Side-chain replacements in a nanobody designed against an ABM domain-containing protein

The target is an ABM domain-containing protein, with the sequence: MTVPVVAIFVSKPGKEETLEQLFRGVIEKTHAEEGCIIYQLNRDSENPRRFVWTEEWESRDLLQKHLQSAHIIHLFSELPKYIETSDVMVLDKLAGGQAK

The starting nanobody, numbered sequentially along its chain, is: EVQLLESGGGEVQPGGSLRLSCAASGFTFSRRLMSWYRQAPGKQREWVSTITSGGGTLYAESVKGRFTISRDNAKNTLYLQMSSLRAEDTAVYYCATIPSINEIVAGAPFFYWGQGTLVTVKP

Predicted complex (target, then binder):
């Protein structure tokens, strides 16, 4: 069973662009990881400081391995400089999925 | 509660050696990746070295061959043996780890580190 994740980050005022570039810097390496199904960076269209990751991983173990990767360790070490708030949810699939 | 307490910093002459220690508590140390970071005055914090739970080691190019990271899982202690120290190694050194996914979901900060220990290499 695959594992959906939603991660919400609100930047500090004035740090939106820098935070976006930091986030963009991990996408290619994350796509290359074992178990990465979806790794999508989004921004709230009504709040330019609010970023939302929508992710899907093959397993919880592979998600945990992702967190121990060099590019994520670096990202997490930098986040306190640029974020005001965060909320990370690991989800259970109930219904829906890819449209035909 | 995750706690990381660094020690072993001090003043040293160029070419000298120091060993830094980090006492860890509040998590299963033997299963957690551990890192050292440093921050020189007026500069951004930079990664120095990482040791995996299995003992694999990685080093920044600027310290490779001079610094050795190690861990003692029985004592919950991380070490950094620094040798051939240079003026550019002057910095506050931080022991660090990342949260588990369970801790992140429970609201942990995205990165844990201590208060740091100052290493000064005299000019």
């Amino acid at each position: 069973m695959t594992v959906p994740v939603v991660a919400i980050f609100v930047s500090k005022p004035g740090k939106e662009e820098t935070l976006e570039q930091l986030f963009r810097g991990v996408i290619e390496k994350t796509h290359a990881e074992e178990g990465c199904i979806i790794y999508q960076l989004n921004r709230d269209s009504e709040n330019p400081r609010r970023f939302v990751w929508t992710e899907e991983w093959e397993s919880r173990d592979l998600l945990q391995k992702h967190l121990q990767s060099a590019h994520i360790i670096h990202l997490f070490s930098e986040l306190p400089k640029y974020i005001e708030t965060s909320d990370v949810m690991v989800l259970d699939k109930l219904a829906g999925g890819q449209a035909k | 509660e995750v706690q990381l307490l660094e020690s072993g910093g001090g003043e040293v002459q160029p070419g000298g050696s120091l060993r830094l220690s980090c006492a860890a508590s509040g998590f299963t140390f033997s299963r957690r990746l551990m890192s050292w970071y440093r921050q020189a005055p007026g500069k951004q914090r930079e990664w120095v070295s990482t040791i995996t739970s299995g003992g694999g080691t990685l080093y920044a190019e600027s310290v490779k061959g001079r610094f050795t990271i190690s861990r003692d899982n029985a004592k919950n202690t991380l070490y950094l043996q620094m040798s051939s120290l240079r003026a550019e190694d002057t910095a506050v050194y931080y022991c660090a780890t990342i949260p588990s996914i369970n801790e992140i979901v429970a609201g942990a900060p995205f990165f844990y580190w201590g208060q740091g220990t100052l290493v000064t290499v005299k000019p």

All structures and binding effects described here are computed predictions, not experimental measurements.

Trial 1 combines Ile101Met and Phe110Leu in CDR3, and modelling suggests poorer binding than for the starting design. Originally, binder Ile101 rests against target Leu63, Leu67 and Val90 and makes a backbone hydrogen bond to Gln64, while binder Phe110 lies among target Phe9, Phe76, Leu79, Ile83, Ser86 and Val88. The variant cannot be placed reliably, and either largely hydrophobic contact may have suffered. The starting design remains the template, meaning the best design so far.

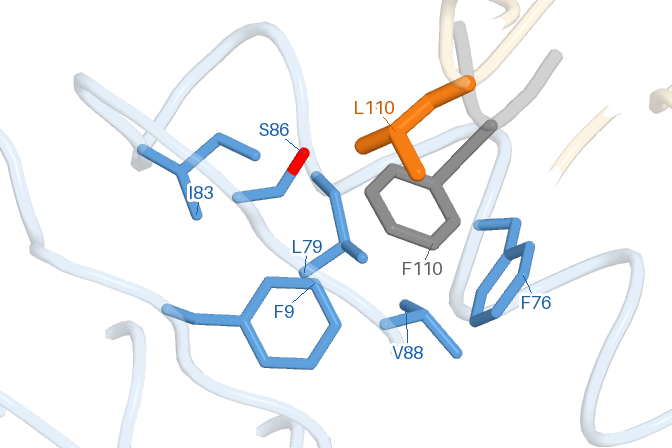
Binder Phe110Leu is shown with target Phe9, Phe76, Leu79, Ile83, Ser86 and Val88, with the old side chain gray, the new one orange and the target residues blue. Throughout, dashed lines are the polar contacts of just the one model drawn; the text counts only contacts that most of the models share.

Once Ile98Gln and Ile101Val are introduced into CDR3 in trial 2, the nanobody is predicted to bind more tightly. The pose shifts, and binder position 98 leaves target Leu67, Gln68 and Ile73 for Phe76. The smaller Val101 keeps target Leu63, Val90 and the backbone hydrogen bond, giving up Leu67 to lie against Arg60 and Gln64. Framework Tyr37 and Trp47 gain contacts while CDR3 loses some, and neither replacement can be credited alone. Both enter the template.

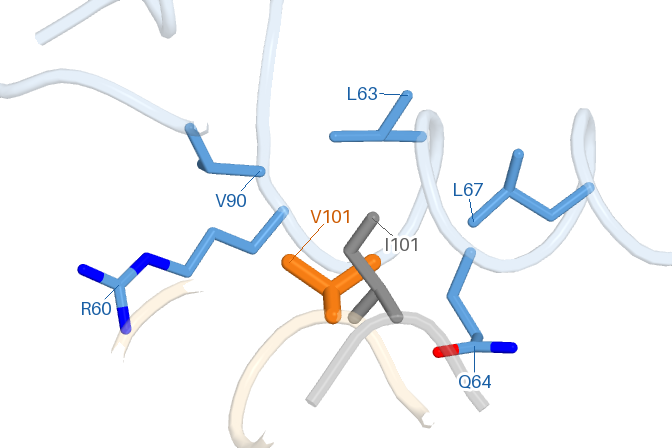
Binder Ile101Val is shown with target Arg60, Leu63, Gln64, Leu67 and Val90.

Adding Ile104Lys to CDR3 in trial 3 is expected to weaken binding. Binder Ile104 covers Val88 and Val90 on a target strand, and no dependable pose emerges with lysine. A charged group is probably a poor partner for these nonpolar side chains. The template is unchanged.

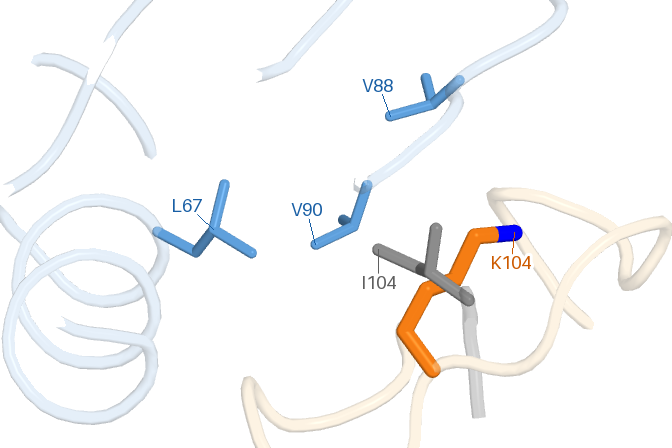
Binder Ile104Lys, laid onto the earlier design's pose, is shown with target Leu67, Val88 and Val90.

In trial 4, with Leu33Arg in CDR1 and Leu58Tyr in CDR2, the modelled association is weaker than in the template. Binder Leu33 sits against target Ile73, which binder Leu58 only grazes. The variant's placement is uncertain, but added charge or bulk may fit badly beside this hydrophobic helix residue. Neither replacement is kept.

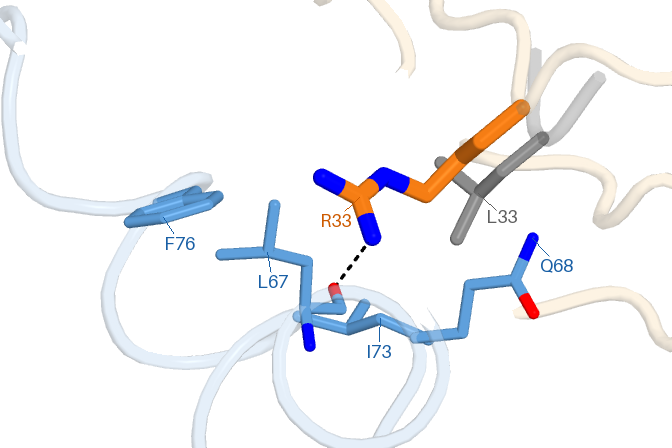
Binder Leu33Arg is shown with target Leu67, Gln68, Ile73 and Phe76.

Trial 5 pairs Ile104Leu with Phe111Asp in CDR3, and the direction of predicted binding is steeply downward. In the template, Ile104 meets target Val88 and Val90, and Phe111 meets target Pro80. The variant has no reliable pose. Exchanging an aromatic ring for a carboxylate on a nonpolar surface is the harsher change, although its effect is not isolated. The template stands.

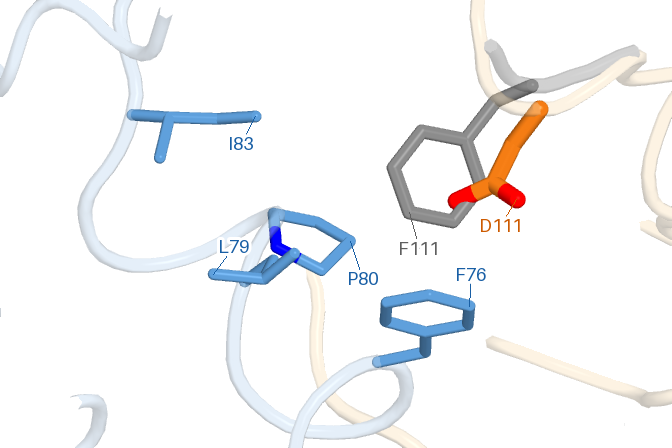
Binder Phe111Asp, laid onto the earlier design's pose, is shown with target Phe76, Leu79, Pro80 and Ile83.

Modelling Arg32His in CDR1 with Ser100Thr in CDR3, in trial 6, suggests much better binding. Binder Arg32 has no stable contact, whereas His32 brushes target Gln68. Binder Thr100 settles against target Gln64, which serine scarcely reaches, plausibly through its extra methyl group. Target Gln68 also gains a hydrogen bond to the binder's Arg31 backbone and contact with binder Leu33, and binder Thr50 meets target Ile73. These gains apparently outweigh losses at binder Tyr37 and Phe110, and the pair is carried forward together.

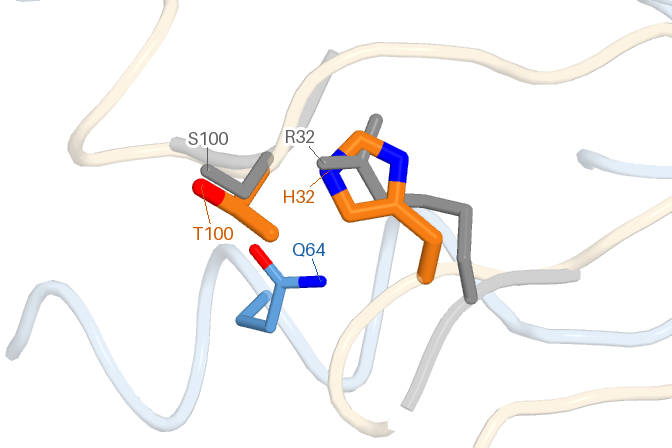
Binder Ser100Thr and Arg32His are shown with target Gln64.

Once Leu58Ile and Phe111His are introduced in trial 7, the design becomes a weaker binder in the prediction. Binder Ile58 preserves leucine's contacts with target Ala70 and Ile73. Binder Phe111, however, now rests on target Leu79, and histidine merely skims target Phe76. Lost hydrophobic packing at position 111 is the likelier cause, and the template is retained.

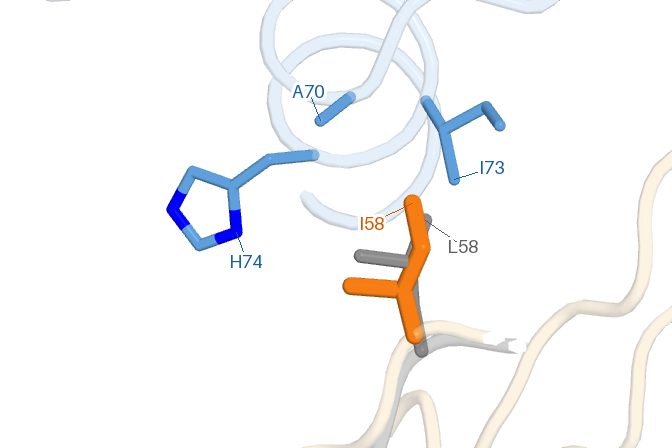
Binder Leu58Ile is shown with target Ala70, Ile73 and His74.

In trial 8, the variant carrying Thr52Ser in CDR2 and Val101Gly is computed to bind far more weakly than the template. Binder Thr52 contacts target Gln68, and binder Val101 bridges target Arg60, Leu63, Gln64 and Val90. Both replacements remove packing atoms, and glycine may also loosen CDR3, but there is no trustworthy pose to confirm this. Both are dropped.

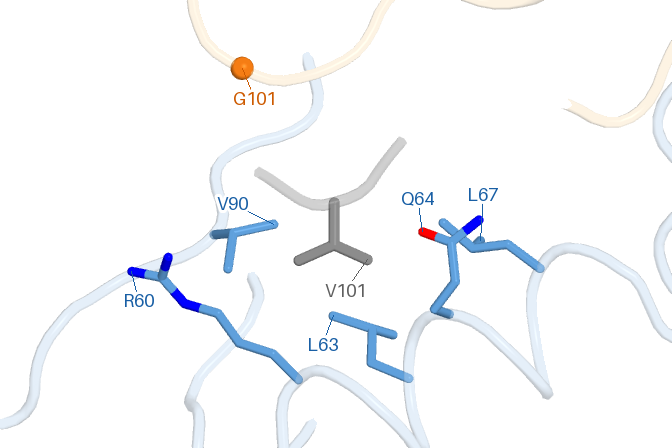
Binder Val101Gly, laid onto the earlier design's pose, is shown with target Arg60, Leu63, Gln64, Leu67 and Val90.

Trial 9 joins Leu33Thr with Val101Glu, and predicted binding moves sharply downward. The variant cannot be positioned with confidence. Threonine may be too short to reach target Gln68 and Ile73 as leucine does, while glutamate would bring charge beside target Leu63 and Val90, a cost that nearby Arg60 may not offset. The template stays as it is.

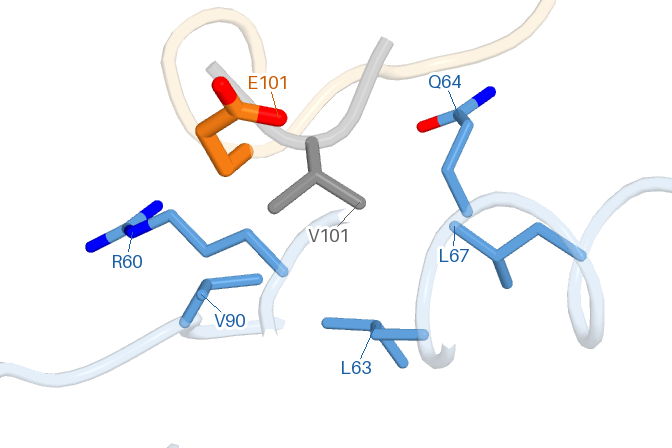
Binder Val101Glu is shown with target Arg60, Leu63, Gln64, Leu67 and Val90.

Evaluating Ser53Tyr in CDR2, in trial 10, points to poorer predicted binding. Binder Ser53 hydrogen-bonds to target Gln68 through both backbone and side chain, whereas tyrosine only leans against it. The bond from binder Arg31 to target Gln68 also disappears, as does the contact of binder Leu58 with target Ala70. The ring seems too large for this polar network and is not adopted.

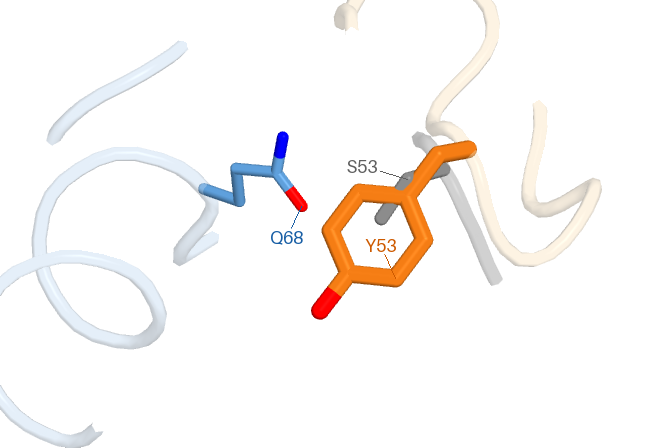
Binder Ser53Tyr is shown with target Gln68.

Once His32Asp and Ser53Thr are introduced in trial 11, the nanobody is predicted to be a much weaker binder. Binder Thr53 keeps both hydrogen bonds to target Gln68, but binder Asp32 makes no lasting contact, and its neighbor Arg31 loses the backbone bond to that glutamine. Aspartate may disturb CDR1, although the contacts do not fully explain so large a drop. Neither replacement is retained.

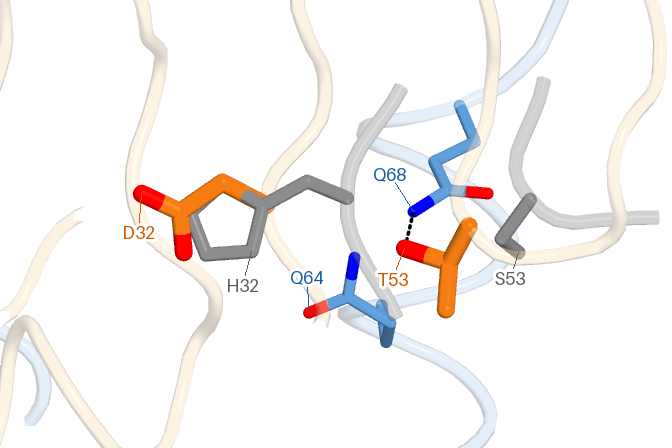
Binder Ser53Thr and His32Asp are shown with target Gln64 and Gln68.

Adding Val101Leu alone in trial 12 is expected to make binding far weaker. Leucine retains target Arg60, Leu63, Val90 and the backbone hydrogen bond, but no longer packs against Gln64. Binder Ile104 loses target Val90 and binder Arg31 loses its bond to target Gln68, though binder Phe111 gains target Phe76. The longer side chain probably displaces its surroundings in a site suited to compact, beta-branched valine, which the template keeps.

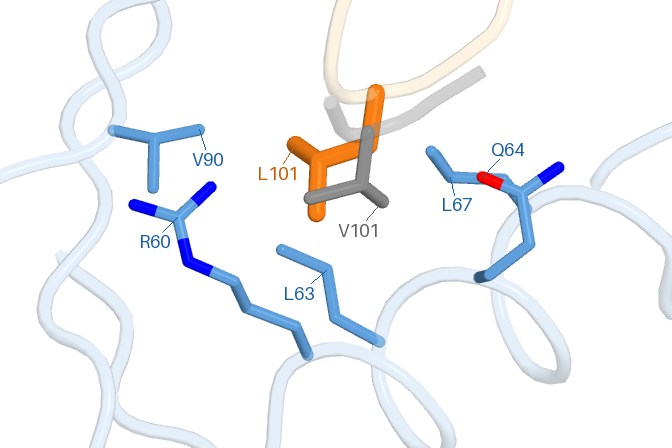
Binder Val101Leu is shown with target Arg60, Leu63, Gln64, Leu67 and Val90.

In the Thr52Tyr variant of trial 13, the modelled association is far weaker than in the template. Binder Thr52 lies against target Gln68, and tyrosine yields no credible pose. There may be too little room for a ring between CDR2 and the target helix. Threonine stays.

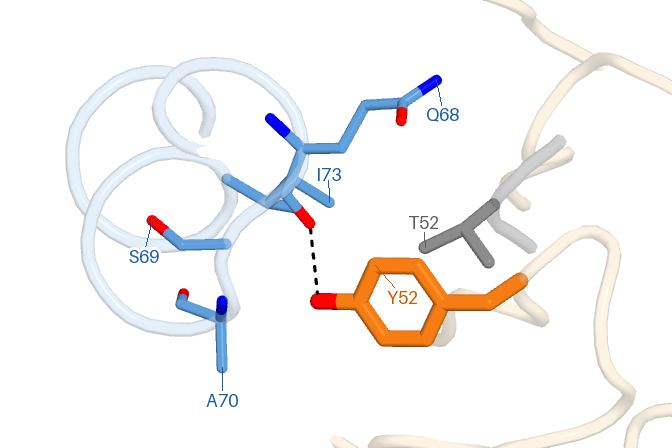
Binder Thr52Tyr is shown with target Gln68, Ser69, Ala70 and Ile73.

Trial 14 places Ala106Ser in CDR3, and the direction of predicted binding is upward. Alanine has no consistent contact, whereas serine hydrogen-bonds to target Asp87 and rests against Met89. The backbone of binder Gly107 also bonds to target Asp87, although binder Val105 loses target Val90. The small hydroxyl appears to fasten the loop to the target strand, and Ser106 joins the template.

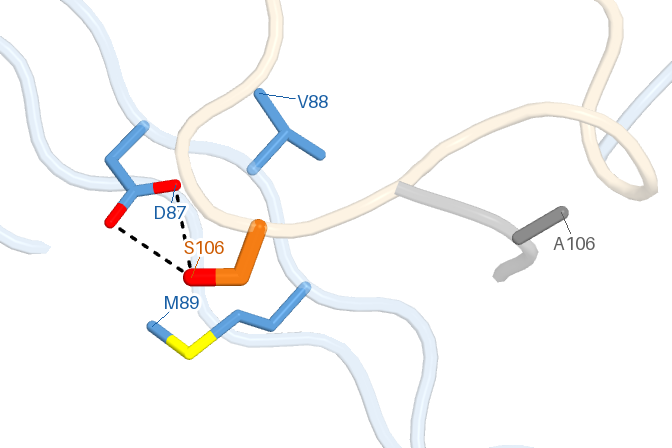
Binder Ala106Ser is shown with target Asp87, Val88 and Met89, with the old binder laid onto the new pose.

Modelling Asn102Tyr in CDR3, in trial 15, suggests essentially unchanged binding. Asparagine hydrogen-bonds to target Arg60, while tyrosine lies along that arginine and bonds to target Asp61. Binder Phe110 and Phe111 exchange some partners, and binder Ser106 loses target Met89. Gains and losses seem to cancel, and the template keeps Asn102.

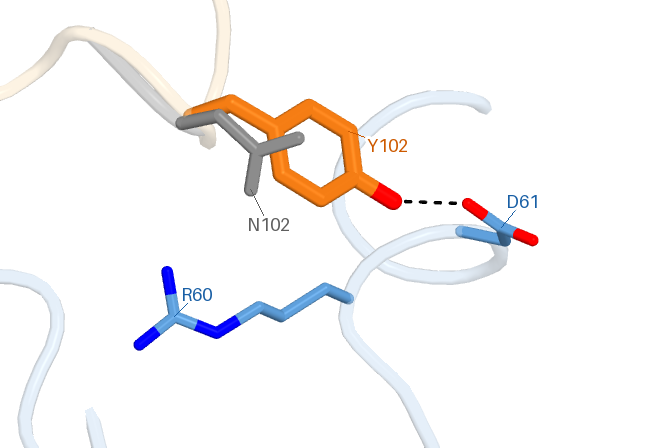
Binder Asn102Tyr is shown with target Arg60 and Asp61.

Once Val101Tyr and Phe111Met are introduced in trial 16, predicted binding becomes much weaker. Binder Tyr101 still touches target Arg60 and Gln64 but loses Leu63, Val90 and the backbone hydrogen bond. Binder Met111 only grazes target Phe76, where phenylalanine engages both Phe76 and Leu79. The backbone bond of binder Arg31 also moves from target Gln68 to Gln64. Both replacements give up hydrophobic packing, so either may be responsible, and neither is kept.

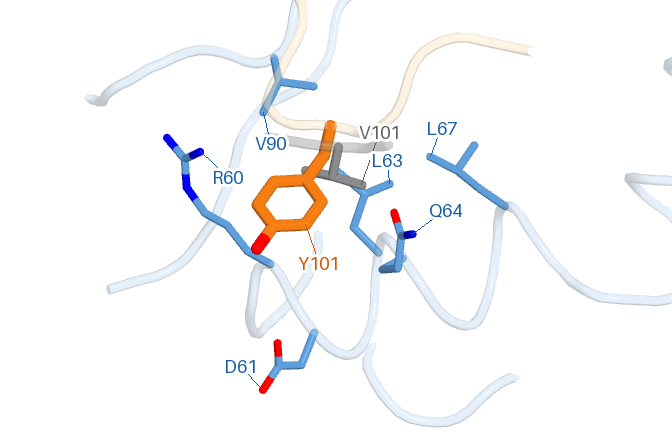
Binder Val101Tyr is shown with target Arg60, Asp61, Leu63, Gln64, Leu67 and Val90.

The best design of the series is that of trial 14, which carries Arg32His, Ile98Gln, Ser100Thr, Ile101Val and Ala106Ser. It is predicted to bind far better than the starting nanobody, and its interface is modelled with confidence.

Its sequence is: EVQLLESGGGEVQPGGSLRLSCAASGFTFSRHLMSWYRQAPGKQREWVSTITSGGGTLYAESVKGRFTISRDNAKNTLYLQMSSLRAEDTAVYYCATQPTVNEIVSGAPFFYWGQGTLVTVKP

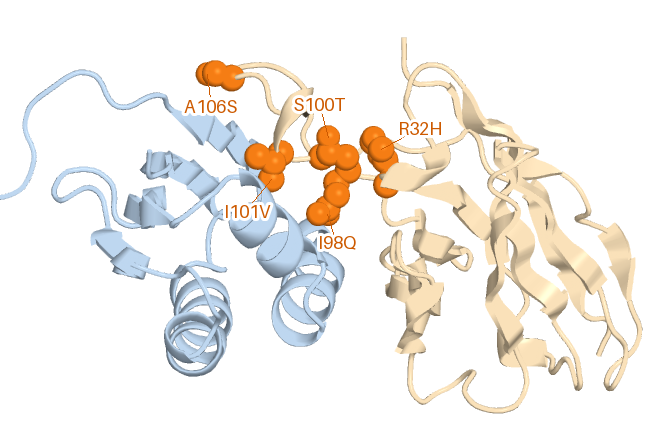
The whole final complex is shown with the target pale blue, the binder pale orange and the side chains that differ from the start as orange spheres.

The predictions favor a binder with closely fitted hydrophobic side chains in CDR3: valine at 101 against target Leu63 and Val90, isoleucine at 104 over target Val88 and Val90, and phenylalanines at 110 and 111 around target Phe76, Leu79 and Val88. Support for the phenylalanines comes only from paired replacements, as does support for binder His32, Leu33, Gln98 and Thr100.

Around these, the predictions favor small hydroxyl-bearing residues. Binder Thr52 and Ser53, together with the Arg31 backbone, hold target Gln68, and binder Ser106 reaches target Asp87. Binder position 102 accepts either asparagine or tyrosine. The changes to avoid are tyrosine at binder positions 52 or 53, lysine at 104 and even the modest step to leucine at 101. Paired trials further caution against glycine, glutamate or bulky residues at 101, and against giving up Leu33 or either phenylalanine.